A histidine on one of the helices of this target, an HD domain-containing protein from an unclassified Caudoviricetes phage, sits right under the CDR3 loop of the nanobody discussed here. Beside it lies a mostly hydrophobic surface, and acidic side chains are scattered around the site.

The target sequence: MIRDITKPYRNKKIGHYIRSGDISCCITGSNHNVVNHHLIGHGYSAIGTKVDDWAQMALTHDLHQELHGKGWKAFEDKYGRTQKSMVAETMGLLHAMDVIDLNIIDLEHGTPDWLVEEMEKLTHD

The starting nanobody (VHH): QWQLVESGGGLVQAGGSLRLSCTASGFTVSSNWMGWYRQTAGNEREWVAFIQPTGTLNYADSVKGRFTISRDNAKNTVYLQMNSLKPEDTAVYYCATLRVRGFEFTFYWGQGTPVTVSS

In silico complex, binder last:
Amino acid sequence: MIRDITKPYRNKKIGHYIRSGDISCCITGSNHNVVNHHLIGHGYSAIGTKVDDWAQMALTHDLHQELHGKGWKAFEDKYGRTQKSMVAETMGLLHAMDVIDLNIIDLEHGTPDWLVEEMEKLTHD
Amino acid sequence: QWQLVESGGGLVQAGGSLRLSCTASGFTVSSNWMGWYRQTAGNEREWVAFIQPTGTLNYADSVKGRFTISRDNAKNTVYLQMNSLKPEDTAVYYCATLRVRGFEFTFYWGQGTPVTVSS
Repeated sequence: MIRDITKPYRNKKIGHYIRSGDISCCITGSNHNVVNHHLIGHGYSAIGTKVDDWAQMALTHDLHQELHGKGWKAFEDKYGRTQKSMVAETMGLLHAMDVIDLNIIDLEHGTPDWLVEEMEKLTHD
Repeated sequence: QWQLVESGGGLVQAGGSLRLSCTASGFTVSSNWMGWYRQTAGNEREWVAFIQPTGTLNYADSVKGRFTISRDNAKNTVYLQMNSLKPEDTAVYYCATLRVRGFEFTFYWGQGTPVTVSS
């Protein structure tokens, strides 16, 4: 099946809110000097080096620098957190803050199954 | 059935304090996104404070340094300690949780507890 290339989901509000000071780092829990980081690796293609804007996570600037300097595999091993789990945590929070609507994003653009799987792992009945 | 019951609201003078409580049934607060929201007349509900399943805390800028969210897992209860209250904090305060089942993100809300801060 030949698939049409669609544009990645883009929403500048996501990066803005992550940097606003309202959002704490996924690893340290600090809200000081928090920056956004787009998911790298984990099967995301080099075709279009940018991932969808929902595929972001909150990290302190220092941890963001460490991730890029060390590489994502070593970073994830060191902190015991996958980037996918941090995307899920950050997107769940932004949905709860009404910055985004994940139901609408999935309906209109599609999202991978791993996103909801990671969000479900973070919560319990 | 997932349920949330708030209590602790009331009338307080500016500069005063209140502690709101939210007791959950049907799920454990320690394993879920839990938050406090507030709503003034004629406006949409706004997020105030959130505790994530990981334990990470988040506060709106308007309440940082004055409000503290916490939980007591033994009582299955979430608290909002509100200090240095201002008239602009007057609102109905709601406890909420986000349930995730597939791509179905459902908020469960309490009934709300009114807070009035007089000058």

All the structures and outcomes below are computed predictions, and none has been measured. Each design is made from, and compared with, the best one so far, which I call the reference. Mutations are always in the binder, and numbering runs sequentially along each chain rather than following an antibody scheme.

Trp33Tyr, in CDR1, is predicted to weaken binding. The tryptophan lies against Gly92, Met119, Leu122 and Thr123 of the target, while tyrosine reaches only Gly92 and Thr123. The smaller ring seems to give up hydrophobic contact without finding any in return.

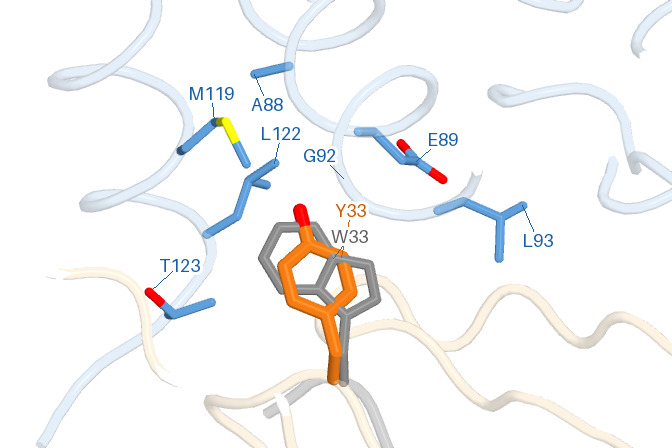
Trp33Tyr near target Gly92, Met119, Leu122 and Thr123, with the old side chain in gray, the new one in orange and target residues in blue. Dashes in these pictures mark polar contacts in a single prediction; the text counts only contacts that most of the models share.

Phe50His in CDR2 with Val100Ile in CDR3 comes out far behind in the prediction. In the reference, Phe50 covers target Leu93 and Ala96, and Val100 touches target Met119. The mutant cannot be placed reliably. A polar ring on a greasy patch could be responsible, as could extra bulk at position 100.

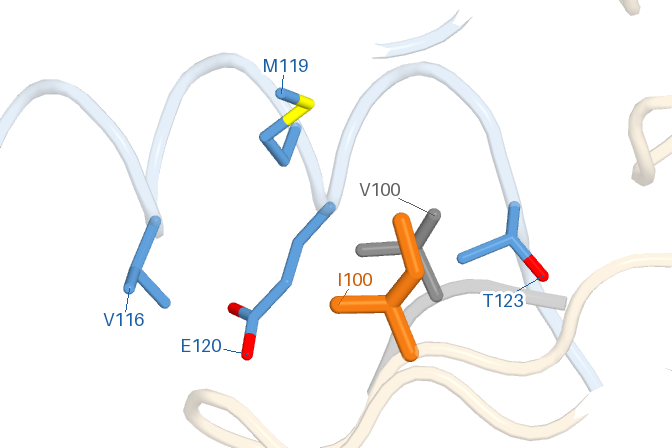
Val100Ile beside target Val116, Met119, Glu120 and Thr123.

Asn58Trp in CDR2 with Val100Glu is expected to hurt badly. Asn58 normally hydrogen bonds to target Ser24 and rests against target Leu93. No trustworthy complex emerges, so I can only suggest that tryptophan is too large there, or that glutamate is unwelcome near the target's Met119 and Glu120.

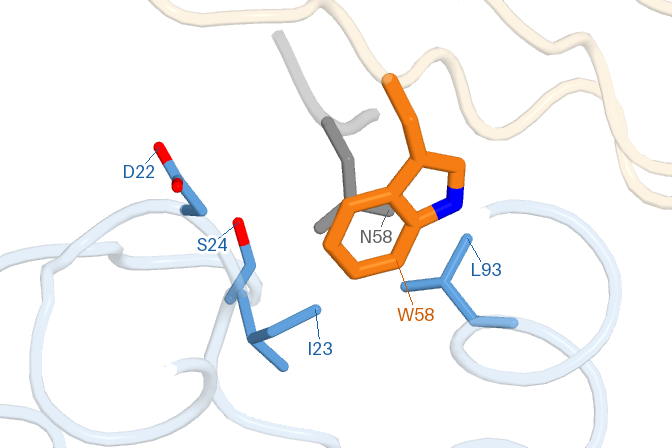
Asn58Trp with target Asp22, Ile23, Ser24 and Leu93.

Leu98Asn, in CDR3, is predicted to be harmful. Leucine leans on the target's central histidine, His95, whereas asparagine only grazes target Ala96 and Thr123. The binder's Trp33 and Gln52 lose some packing too, which suggests that a nonpolar residue here helps seat the surrounding interface.

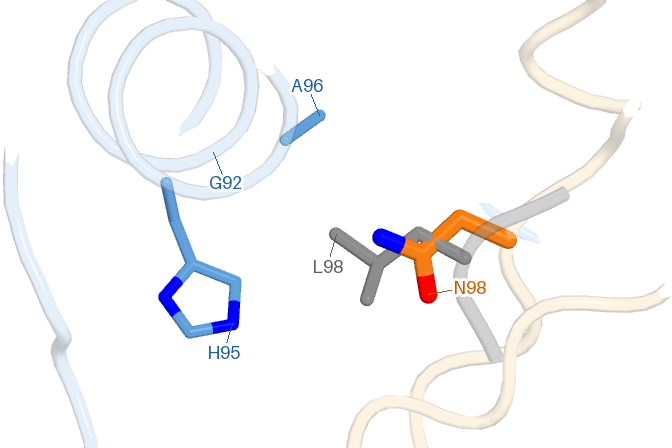
Leu98Asn facing target Gly92, His95 and Ala96.

With Leu57Phe in CDR2, the design falls behind in the prediction. Leu57 bonds to target Ser24 through its backbone, which phenylalanine could also do in principle. The mutant's position on the target is uncertain, and the contacts do not explain the loss.

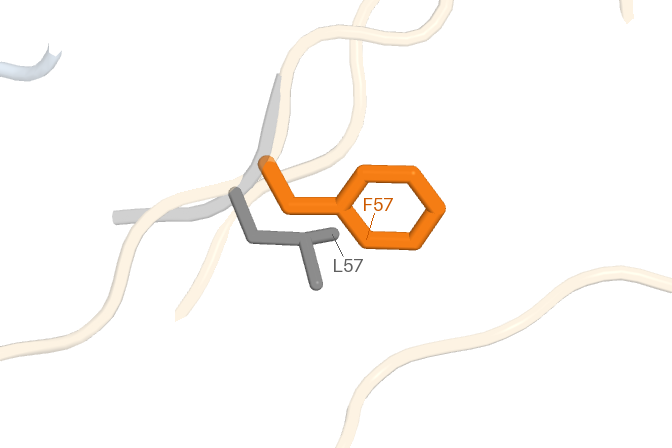
Leu57Phe, with no target residue close enough to draw.

Ser31Asp, in CDR1, is predicted to be harmless, with no real gain either. Both residues touch target His124, but the backbone hydrogen bond to it disappears, while binder Asn32 picks up contact with target Thr123. That bond appears dispensable. The starting design remains the reference.

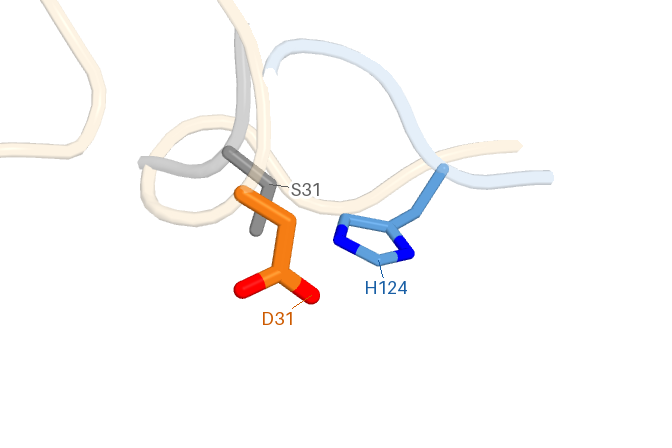
Ser31Asp next to target His124.

Leu98Arg is predicted to weaken binding sharply. It replaces the leucine on target His95 with a long, charged side chain, and no convincing docked arrangement results. Taken with the asparagine variant, this suggests that the position prefers a hydrophobic residue of moderate size.

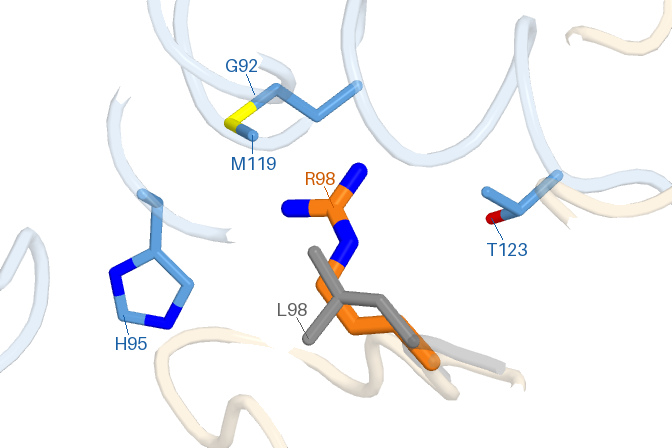
Leu98Arg among target Gly92, His95, Met119 and Thr123.

Phe103Gly, in CDR3, comes out about level in the prediction. The ring lies against target Asp106 and Val116, and glycine merely brushes that area. If a whole aromatic ring can go at no evident cost, it probably contributes little on this partly acidic surface.

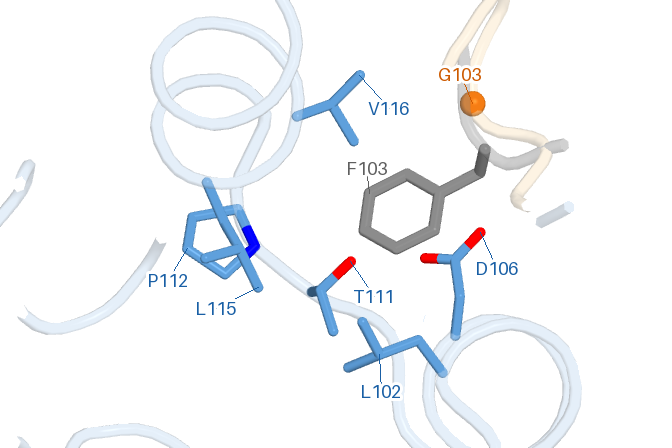
Phe103Gly near target Leu102, Asp106, Thr111 and Val116.

Thr56Asn in CDR2 with Phe105Gln in CDR3 is expected to hurt. Where Thr56 hardly meets the target, asparagine hydrogen bonds to its Glu89 and the backbone of its Cys25. Gln105 keeps the phenylalanine's contacts with target His95, Leu102 and Met119, though binder Trp33 loses target Leu122. The contacts offer no clear culprit, and the added hydrogen bonds do not make a better design.

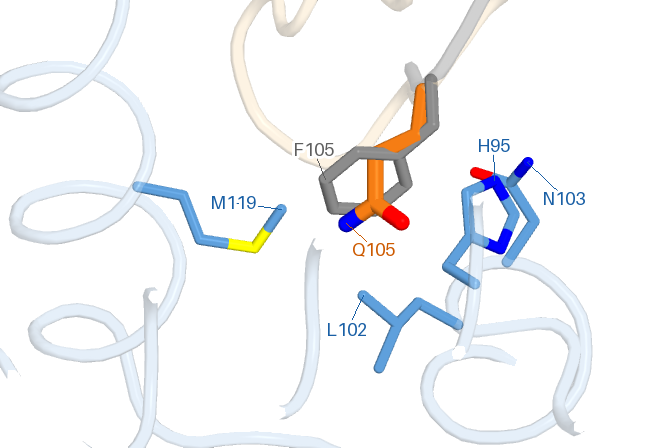
Phe105Gln against target His95, Leu102, Asn103 and Met119.

Pro53Tyr in CDR2 with Arg99Phe in CDR3 is predicted to be very harmful. Pro53 sits on target Leu122, and Arg99 forms a salt bridge with target Asp125. The mutant has no dependable modelled complex. Crowding or reshaping of CDR2 and loss of the charge pair are both plausible causes.

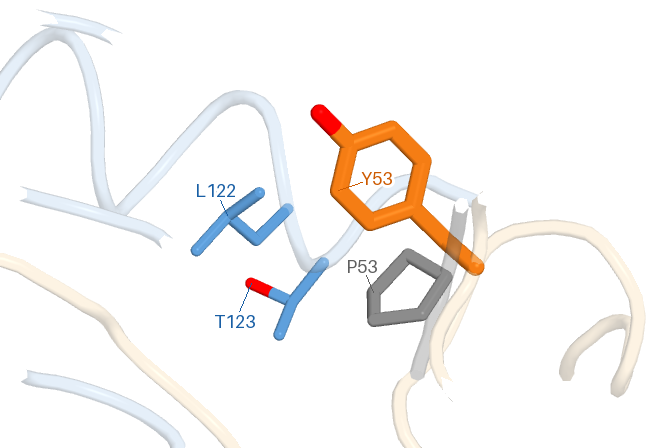
Pro53Tyr beside target Leu122 and Thr123.

Phe103Arg is predicted to strengthen binding. Arginine keeps the packing on target Asp106 and Val116, adds salt bridges to target Asp106 and Asp113, and hydrogen bonds to target Thr111. Some contacts shift elsewhere, notably around binder Trp33. The likely reason for the gain is that arginine's aliphatic stem stands in for the ring while its charged tip pairs with acids that neither phenylalanine nor glycine can satisfy. This design becomes the reference.

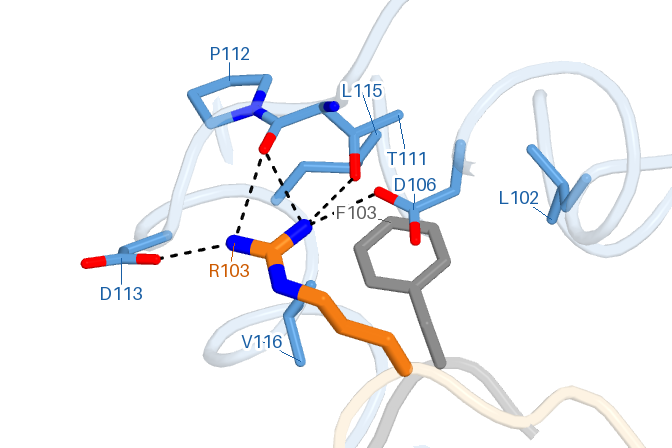
Phe103Arg among target Asp106, Thr111, Asp113 and Val116.

Val100Thr with Arg101Gln, both in CDR3, is expected to make little difference. Val100 now touches target Met119, Glu120 and Thr123, of which threonine keeps only Glu120. Arg101 only skims that glutamate, and glutamine makes no lasting contact. Threonine may be tolerated because it is shaped like valine. Neither mutation is kept.

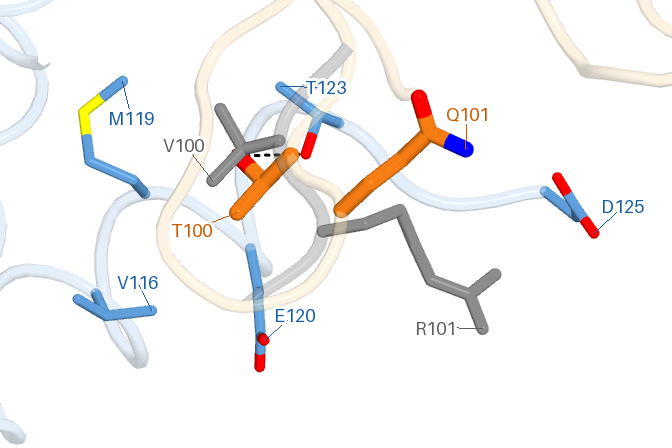
Val100Thr and Arg101Gln with target Met119, Glu120, Thr123 and Asp125.

Phe107Met, in CDR3, comes out ahead in the prediction. Phenylalanine contacts target His95 and Ala96, and methionine only Ala96. However, binder Phe105 gains a backbone hydrogen bond to target His95, and binder Leu98 and Trp33 settle onto target Gly92 and Leu93, respectively. My reading is that the slimmer, flexible side chain lets its neighbours fit the helix better. Met107 joins Arg103 in the reference.

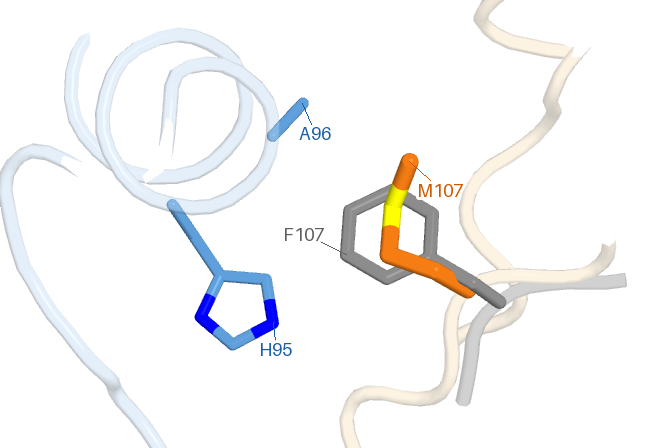
Phe107Met over target His95 and Ala96.

Val100Pro with Arg103Phe is expected to hurt a great deal. Proline still meets target Met119 and adds Thr123. The restored phenylalanine lies against target Asp106, Asp113 and Val116, but the salt bridges and the bonds to target Thr111 are gone. That probably explains part of the drop, and proline may also constrain the loop unfavorably.

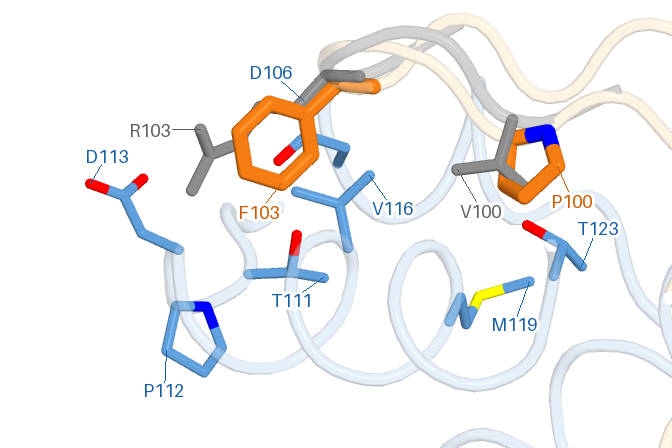
Arg103Phe and Val100Pro with target Asp106, Asp113, Val116, Met119 and Thr123.

Thr28Ala, in CDR1, is predicted to be neutral and is not carried forward. Neither residue has a consistent target contact, which fits the result. Elsewhere, the salt bridge from binder Lys64 to target Asp22 drops out at no apparent cost.

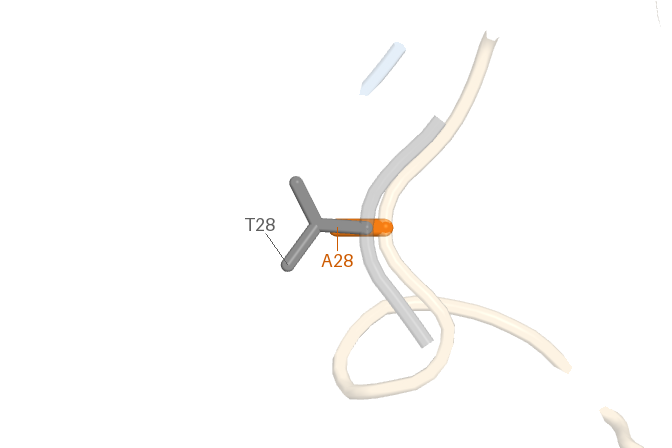
Thr28Ala, with no target residue within drawing distance.

Trp33Leu with Thr56Val is expected to help. In the current reference, Trp33 rests on target Leu93, and leucine holds that contact with less bulk. Thr56 by now hydrogen bonds to target Glu89, a bond that valine trades for packing against target Gly29. Binder Asn32 and Val100 also regain target Thr123. Compact aliphatic residues may allow a closer fit, but neither mutation is tested alone, so the credit belongs to the pair. Both enter the reference.

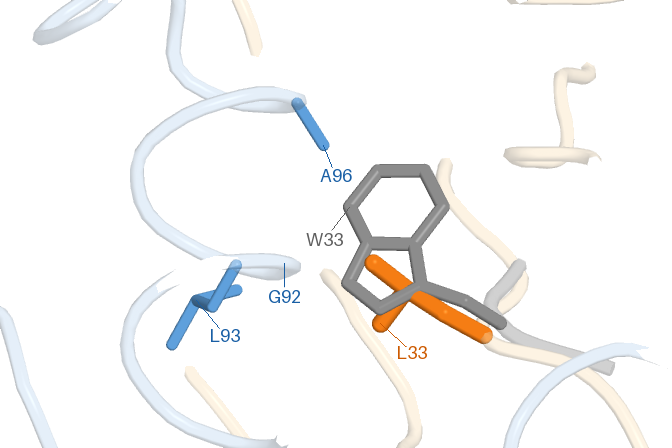
Trp33Leu facing target Gly92, Leu93 and Ala96.

Val56Gly with Arg103Ser is predicted to weaken binding. Glycine gives up the contact with target Gly29. Serine still touches target Asp106 and hydrogen bonds to target Thr111, but it cannot form the salt bridges. This again fits a preference for positive charge at 103, although the glycine may share the blame.

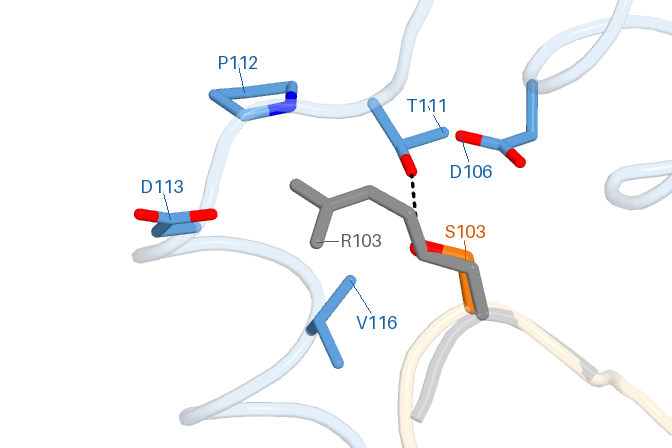
Arg103Ser near target Asp106, Thr111, Asp113 and Val116.

For Phe105Ser, the prediction is roughly a tie, so the reference stands. Serine loses the ring's packing on target Leu102, Asn103 and Met119, yet still touches target His95 and keeps the backbone hydrogen bonds to His95 and Asn103. The main chain may matter more than the ring here, which is a reason not to pin the earlier Thr56Asn and Phe105Gln result on losing phenylalanine.

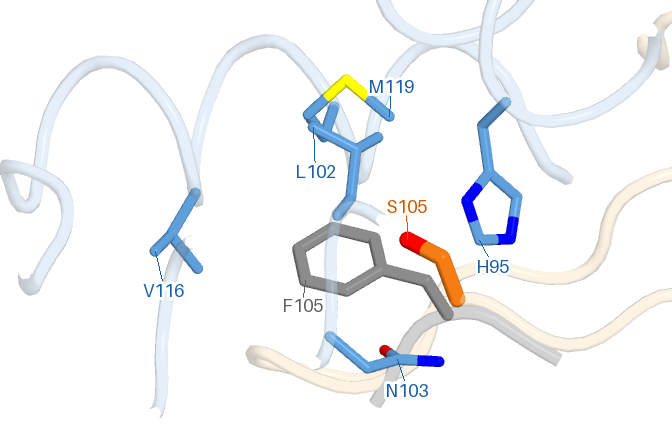
Phe105Ser beside target His95, Leu102, Asn103 and Met119.

The best design of the series carries Trp33Leu, Thr56Val, Phe103Arg and Phe107Met. It comes out far ahead of the start in the prediction, and its interface is modelled with confidence.

Its sequence: QWQLVESGGGLVQAGGSLRLSCTASGFTVSSNLMGWYRQTAGNEREWVAFIQPTGVLNYADSVKGRFTISRDNAKNTVYLQMNSLKPEDTAVYYCATLRVRGREFTMYWGQGTPVTVSS

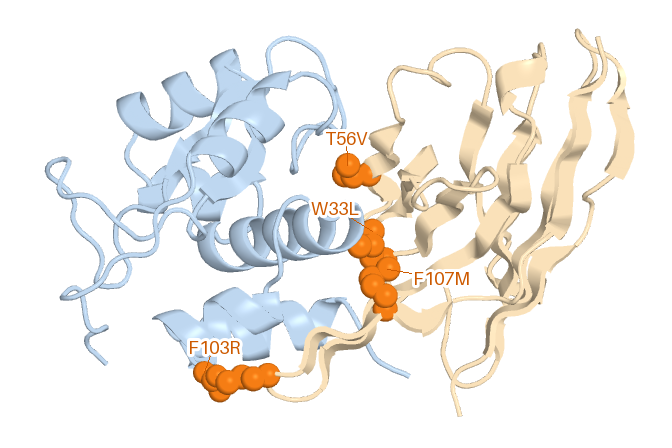
The whole final complex, with the target in pale blue, the binder in pale orange and the side chains that differ from the start as orange spheres.

For this target, the predictions favor nonpolar cover over its helical stretch from Gly92 to Met97, supplied by binder Leu33, Trp47, Phe50, Leu98 and Met107. Bigger is not necessarily better: methionine is preferred to phenylalanine at 107, and leucine at 33 does well when paired with valine at 56. They also favor arginine at binder position 103, where it can reach target Asp106 and Asp113. Around these, the best model keeps hydrogen bonds from binder Gln52 and Thr54 to target Glu89, from binder Leu57 and Asn58 to target Ser24, and through the backbone from binder position 105 to target His95 and Asn103.

The predictions tolerate the single mutations tried at binder positions 28, 31 and 105, and valine or threonine both appear acceptable at 100. They argue against polar or charged residues at 98, phenylalanine at 57, and giving up the positive charge at 103. Histidine at 50, aromatics at 53, 58 or 99, and isoleucine, glutamate or proline at 100 also deserve caution, though each appears only in a double mutant, where its own share of the predicted loss is unknown.